Student: The target is a DUF35 domain-containing protein from Erysipelotrichaceae, with this sequence: MKRYTKNNHPVQKCHATVIGTSEQSYTPVPGYEPSRPLYEIQFETPDGPISFEVSRFAFPLLESGMKGELVWQGPDIISFEPWIQ

The starting nanobody, numbered sequentially along its chain, is: EVQLVESGGGLVQPGGSLRLSCAASGFIFRLYDMYWVRQAPGKGLEWVSEINHDGSTTKYPQSVRGRFTISRDNAKNTLYLQMNSLRPEDTAVYYCAKGPLPFGNSEDVIEDLVRGQGTLVTVSS

Modelled complex:
Amino acid sequence: MKRYTKNNHPVQKCHATVIGTSEQSYTPVPGYEPSRPLYEIQFETPDGPISFEVSRFAFPLLESGMKGELVWQGPDIISFEPWIQ
Amino acid sequence: EVQLVESGGGLVQPGGSLRLSCAASGFIFRLYDMYWVRQAPGKGLEWVSEINHDGSTTKYPQSVRGRFTISRDNAKNTLYLQMNSLRPEDTAVYYCAKGPLPFGNSEDVIEDLVRGQGTLVTVSS
Repeated sequence: MKRYTKNNHPVQKCHATVIGTSEQSYTPVPGYEPSRPLYEIQFETPDGPISFEVSRFAFPLLESGMKGELVWQGPDIISFEPWIQ
Repeated sequence: EVQLVESGGGLVQPGGSLRLSCAASGFIFRLYDMYWVRQAPGKGLEWVSEINHDGSTTKYPQSVRGRFTISRDNAKNTLYLQMNSLRPEDTAVYYCAKGPLPFGNSEDVIEDLVRGQGTLVTVSS
């Protein structure tokens, strides 16, 4: 169980820009299958960069340079709604 | 701002066909799963079909499977529903609906989706 079972963080939102995307897998022993990929998106916000793990379904939809409204609560992204330029 | 404009509804005899269209604007259409939902007179909303963002996966409830086909054209920002072998129980207002981006593992609640004004389909002799 996570150390915090009730999220005490406020829901936050701001305008943000996608500035980085990463996919990482870990192979614990040579010759073994790698772990499931960890998908992460980094956003630039008025308070500096912030990163979140995202689902494998959301990850391919976001590209560097997309701007939109980012909503999150503590460590968890809730939504990112990219704007039409 | 998100706009969804449904069209193609009308009066049709049982066994007939209609093709519904939904023109989308105000959001980046190709990123979103899209839905058709309907509301029969005096009833709640019913899920009718789902298509994922690139059109590779479609889903239907048993009540319409084999008769209805959802499709999309991401170059034209348009969602479609081909309805064949129509029955009187298909009579409803049909709505195009936009899903959220899939950040979480939550299932979508159809009542919470952004939807348009709807197009009326009446299936009657």

Tutor: The complexes we discuss are computed models, and every binding outcome is a prediction drawn from them rather than a measurement.

Student: In the first step, does binding survive the binder mutations Y32V/F103W intact?

Tutor: No, it is predicted to weaken. In the starting binder, Tyr32 in CDR1 hydrogen-bonds to target Glu81, while Phe103 in CDR3 nestles among target Val54, Ala58, Leu62, Ile77, Ser79 and Phe80. The variant has no reliable pose. Valine cannot make that bond and tryptophan may be too bulky, but their effects cannot be separated. The start remains the running best.

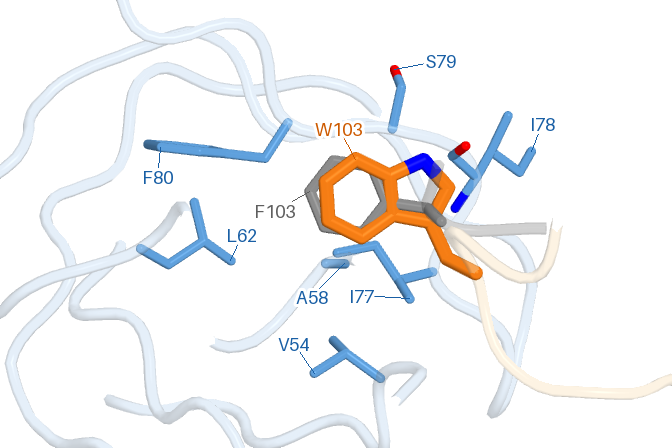
F103W near target Val54, Leu62, Ile77 and Phe80, with the old side chain gray, the new one orange and target residues blue. Dashes in these pictures mark polar contacts in a single prediction; a bond that most other predictions lack is treated as absent in the text.

Student: Could you help me understand how Y32K affects recognition of the target?

Tutor: Predicted recognition suffers, so the start stays. Lysine might seem a natural partner for target Glu81, yet the binder can no longer be placed with confidence. A flexible, charged chain is probably a poor substitute for a ring that both rests against the glutamate and holds a hydroxyl toward it.

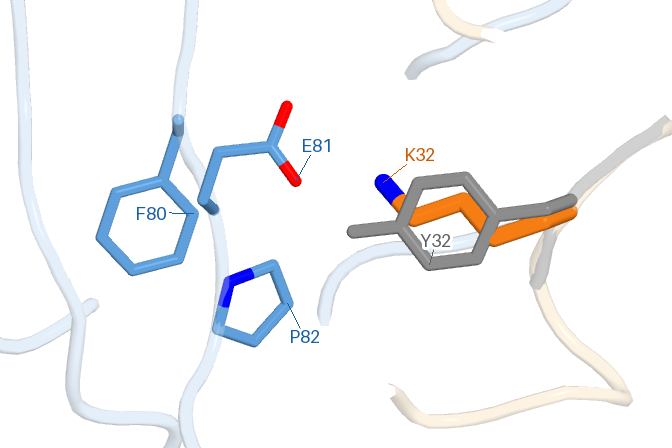
Y32K laid onto the earlier design's pose, beside target Phe80, Glu81 and Pro82.

Student: With G104H, is binding tightened or loosened?

Tutor: Tightened, by the look of the prediction. Binder Gly104 in CDR3 has no lasting contact, whereas histidine hydrogen-bonds to the backbone of target Ile77. That plausibly adds an anchor right beside binder Phe103. G104H joins the running best.

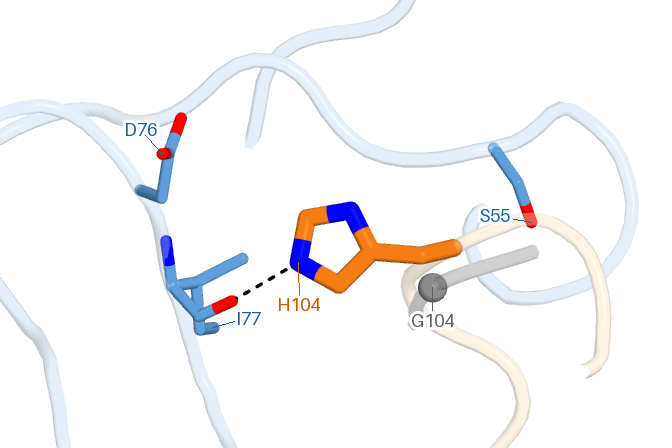
G104H with target Ser55, Asp76 and Ile77.

Student: Does binding come through P102A/F103R intact?

Tutor: No, it weakens greatly in the model, and neither mutation is kept. Binder Pro102 in CDR3 makes a backbone hydrogen bond to target Ser55 and lies against Phe57, Ala58 and Leu61. Alanine offers less surface, and arginine brings charge to the largely hydrophobic patch around binder Phe103. Either could explain why no convincing pose emerges.

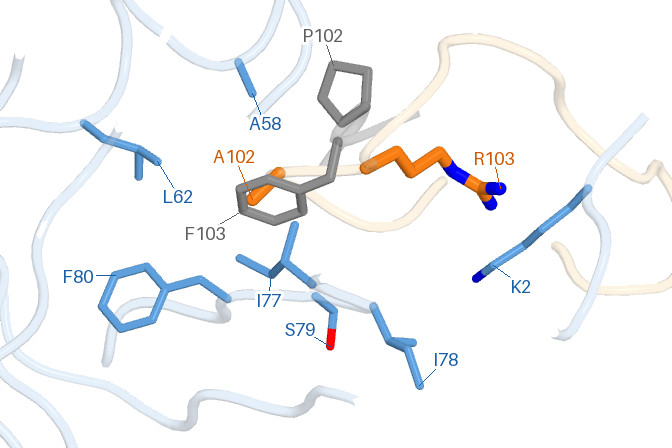
P102A/F103R with target residues including Ala58, Leu62, Ile77 and Phe80.

Student: I wonder what V109T does to recognition.

Tutor: Predicted recognition looks essentially the same. Neither side chain at this CDR3 position steadily touches the target. Elsewhere, binder Ile28 gains contact with target Trp83, while binder Tyr32 stops leaning on target Glu81. The running best keeps valine.

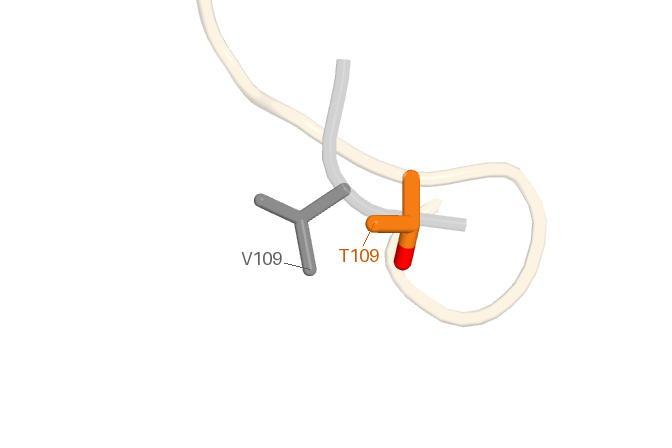
V109T, with no target residue close enough to draw.

Student: Does N105G/D108P tighten or loosen binding?

Tutor: It tightens it, according to the model, and both CDR3 mutations are carried forward. Neither original residue has a steady contact; binder Gly105 now just grazes target Ser55, and binder Pro108 still has no steady partner. Contacts do not explain the gain, though glycine's freedom and proline's rigidity might favor a useful loop shape.

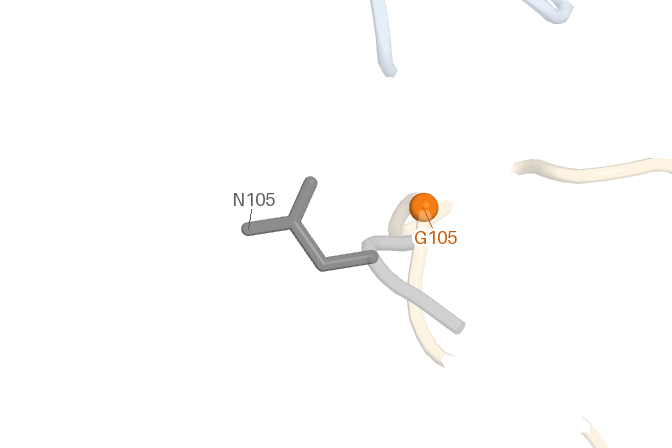
N105G, with no target residue near enough to show.

Student: On this new running best, does binding survive V109T intact?

Tutor: Yes, and it is predicted to improve, so Thr109 is kept. The position still makes no stable target contact, leaving the cause unclear. Since the same mutation is neutral before N105G/D108P, its value seems to depend on the surrounding loop.

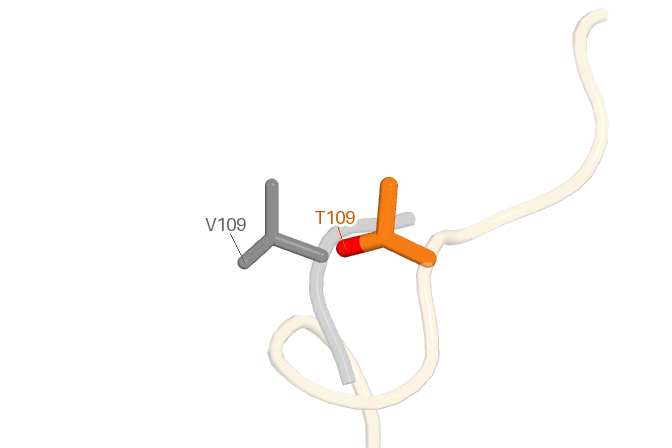
V109T in the binder, with no target residue within drawing range.

Student: Can you explain the effect of F27V/L31V on recognition?

Tutor: Recognition is expected to suffer, and this CDR1 pair is dropped. Binder position 27 only brushes target Ile84 either way. Binder Leu31 skims target Leu61, Met66 and Pro82, while its replacement settles against Leu61. However, binder Ile28 loses its packing against target Ile84, as does binder Tyr32 against target Glu81. The smaller side chains may unsettle their neighbors.

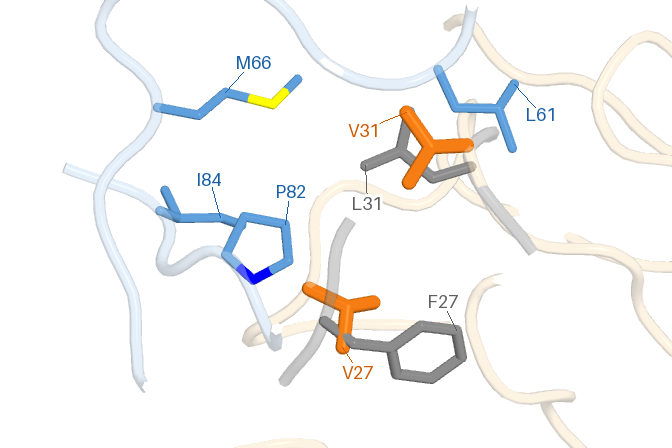
F27V/L31V with target Leu61, Met66, Pro82 and Ile84.

Student: With Y32F, is the hold on the target tighter or looser?

Tutor: Looser, the prediction suggests. Phenylalanine still rests against target Glu81 but lacks the hydroxyl that hydrogen-bonds to it. Because only that group is removed, this is good evidence that the bond matters, and it fits the result with lysine. Binder Tyr32 stays.

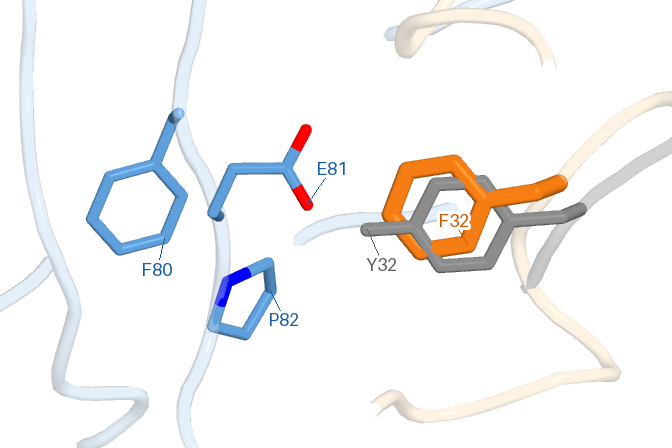
Y32F beside target Phe80, Glu81 and Pro82.

Student: Does binding withstand L31Y/P102S?

Tutor: No, predicted binding falls sharply, with no dependable pose to inspect. Tyrosine may crowd a place where binder Leu31 touches only lightly, and serine gives up the proline ring that meets target Phe57, Ala58 and Leu61. The blame cannot be divided, and the running best is unchanged.

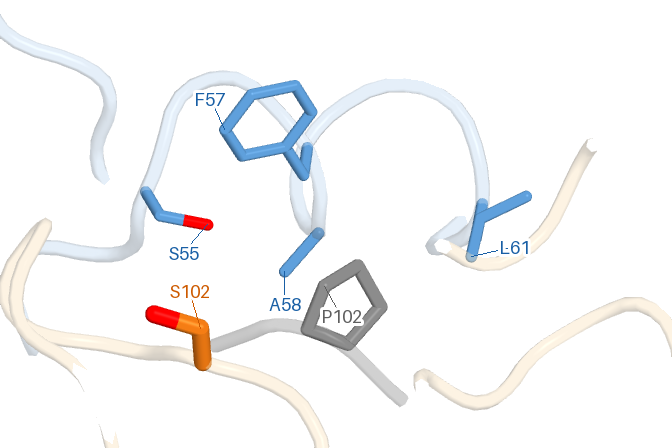
P102S with target Ser55, Phe57, Ala58 and Leu61.

Student: How well does the binder recognize the target with F103Q?

Tutor: Far less well in the model, so Phe103 stays. Besides its ring contacts, this binder residue shares a backbone-to-backbone hydrogen bond with target Ser55. Glutamine could in principle keep that bond, yet no trustworthy pose remains. This single mutation suggests that the patch formed by target Val54, Leu62, Ile77 and Phe80 needs a well-fitting hydrophobic partner.

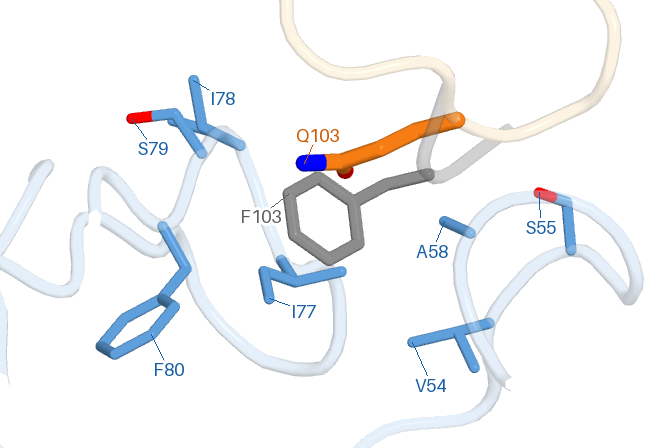
F103Q among target Val54, Ser55, Ala58, Ile77 and Phe80.

Student: Is binding tightened or loosened by P102D/H104N?

Tutor: Loosened, going by the prediction, and neither is kept. Binder Asp102 retains the backbone bond to target Ser55 and the contact with Phe57, but loses Ala58 and Leu61. Binder Asn104 merely grazes target Ser55, without histidine's bond to Ile77. Packing between binder Tyr32 and target Glu81 also goes, so several losses may add up.

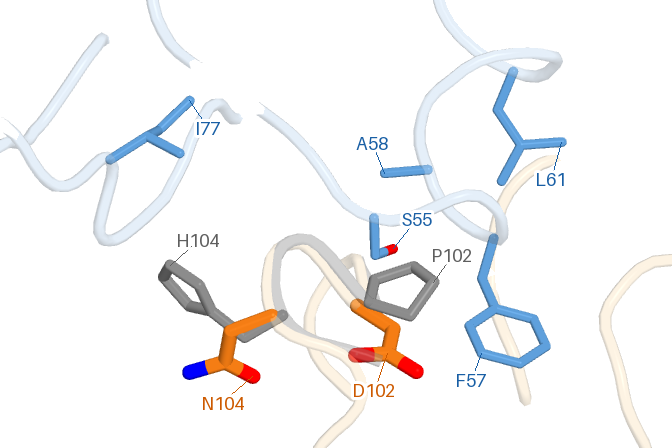
P102D/H104N with target Ser55, Phe57, Ala58, Leu61 and Ile77.

Student: Does binding stay intact with F103S/H104Y?

Tutor: No, it is computed to weaken greatly, and the pair is discarded. The binder has no credible placement. Serine is small and polar where phenylalanine covers a hydrophobic patch, and tyrosine may not reproduce histidine's bond to target Ile77. Given F103Q, losing the phenyl ring could be enough, although this step does not isolate it.

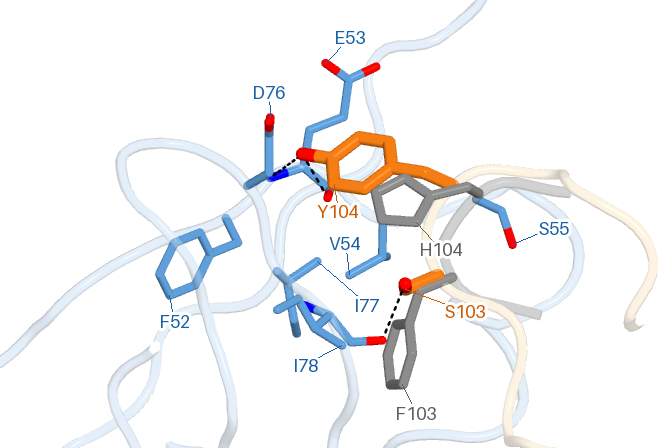
F103S/H104Y with target residues including Val54, Ser55, Asp76 and Ile77.

Student: I wonder how I28V/H53I affects recognition.

Tutor: Predicted recognition suffers badly, so the running best stands. Binder Ile28 in CDR1 spans target Pro82, Trp83 and Ile84, whereas valine holds only Ile84. Binder His53 in CDR2 sits against target Leu61, which isoleucine hardly reaches. Two separate contact areas thin out together, and either could drive the loss.

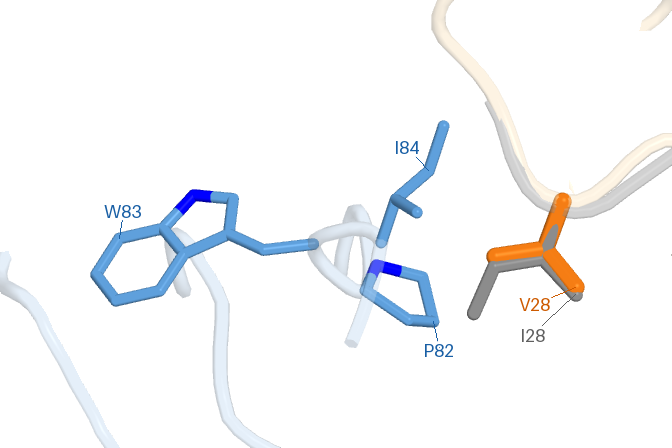
I28V beside target Pro82, Trp83 and Ile84.

Student: With D54N/L101I, does binding tighten or loosen?

Tutor: It tightens in the model, and both enter the running best. Binder Leu101 in CDR3 only skims target Leu61, Leu62, Phe80 and Pro82, but isoleucine sits firmly against Ala58 and Pro82. Its earlier branch may fit this nonpolar surface better, even though binder Pro102 gives up target Ala58 and Leu61. Binder position 54 in CDR2 has no steady contact before or after, but removing its charge could also contribute.

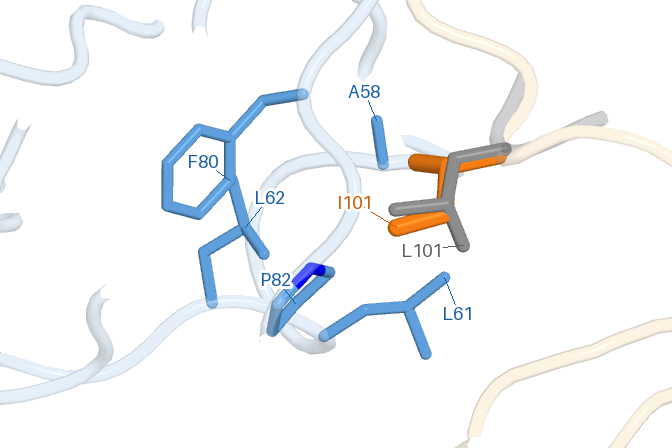
L101I with target Ala58, Leu61, Leu62, Phe80 and Pro82.

Student: Does binding survive P102L intact?

Tutor: No, it is expected to weaken, and proline stays. Leucine keeps the backbone bond to target Ser55 but loses Phe57, while binder Ile101 trades target Pro82 for Leu61. Being hydrophobic is apparently not enough here; proline's ring may also hold the loop so that its neighbor sits well.

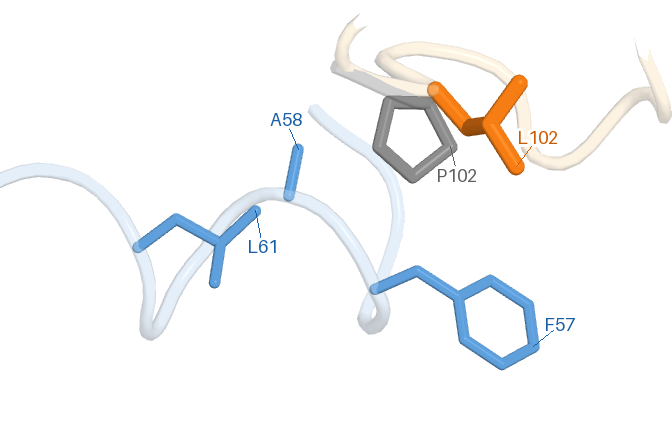
P102L near target Phe57, Ala58 and Leu61.

Student: Could you help me understand what I28V alone does to recognition?

Tutor: Recognition looks essentially the same in the prediction, and the running best keeps isoleucine. Valine holds target Pro82 and Ile84 but not Trp83, and binder Ile101 loses its contact with target Pro82. This tolerance points to H53I, or the combination, as the trouble in I28V/H53I, though the background has since changed.

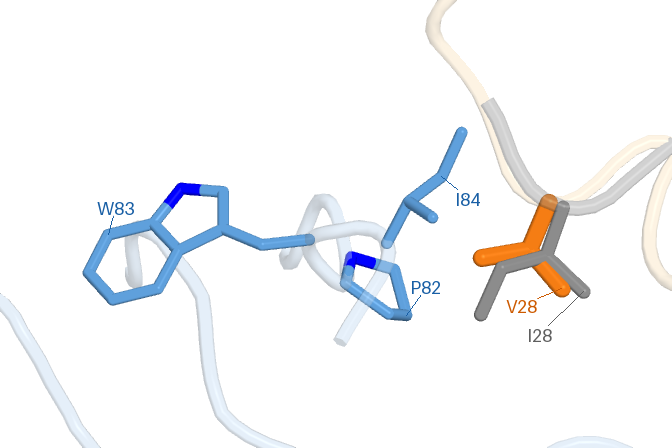
I28V with target Pro82, Trp83 and Ile84.

Student: With P102S/H104L, is binding tightened or loosened?

Tutor: Loosened, by the look of the model, so neither is adopted. Binder Ser102 keeps the backbone bond to target Ser55 but loses Phe57. Binder Leu104 only brushes target Ser55 and Ile77, and its side chain cannot hydrogen-bond. Binder Ile28 also loses target Trp83, and binder Ile101 shifts from target Pro82 to Leu61. Both mutations plausibly cost something.

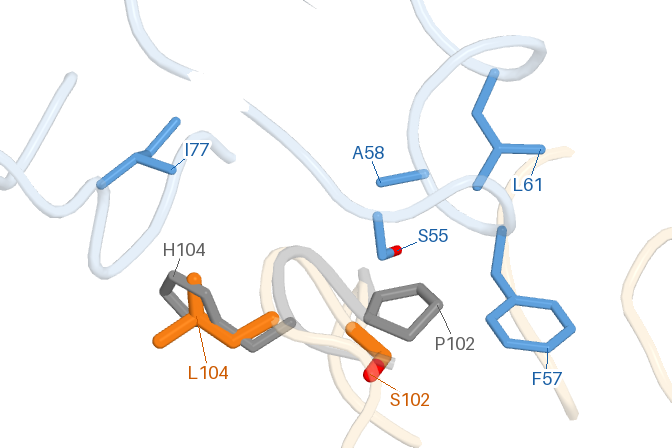
P102S/H104L with target Ser55, Phe57, Ala58, Leu61 and Ile77.

Student: Which design ranks highest overall?

Tutor: The one carrying G104H, N105G/D108P, V109T and D54N/L101I. Its predicted binding is far better than the start's, and its interface is modeled with confidence. Its sequence is: EVQLVESGGGLVQPGGSLRLSCAASGFIFRLYDMYWVRQAPGKGLEWVSEINHNGSTTKYPQSVRGRFTISRDNAKNTLYLQMNSLRPEDTAVYYCAKGPIPFHGSEPTIEDLVRGQGTLVTVSS

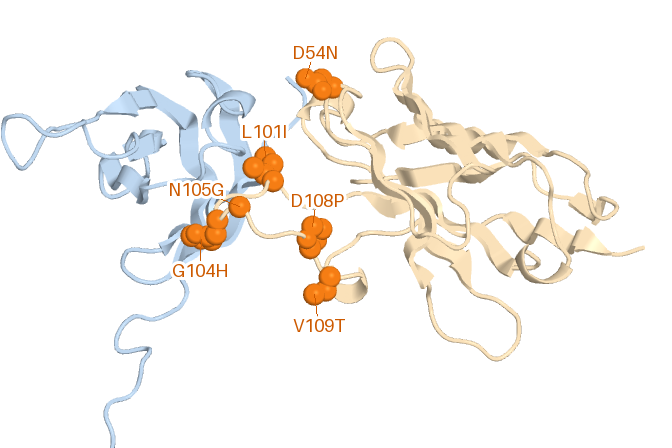
The whole final complex, with the target pale blue, the binder pale orange and side chains that differ from the start as orange spheres.

Student: So what does this target want from a binder?

Tutor: The predictions favor an interface centered on binder positions 101 to 104. Phe103 supplies an aromatic ring for the patch around target Val54, Ala58, Leu62, Ile77 and Phe80. Binder Pro102 meets target Phe57, and the backbones of both binder residues bond to target Ser55. Binder His104 adds a hydrogen bond to the backbone of target Ile77. A branched hydrophobic Ile101 covers target Ala58 and Pro82, though its benefit is seen only alongside D54N.

Around that center, they favor binder Tyr32 hydrogen-bonding to target Glu81, which also forms a salt bridge with binder Lys98, a position never varied. Isoleucine or valine suits binder position 28, against target Pro82 and Ile84, while binder Leu31 and His53 both meet target Leu61. Binder Gly105 with Pro108, and Thr109 in their company, appear to help indirectly.

They disfavor polar or charged replacements for binder Phe103, exchanging Pro102, and removing the hydroxyl of Tyr32. Replacing binder Leu31, His53 or His104 also looks risky, although that evidence comes from paired mutations.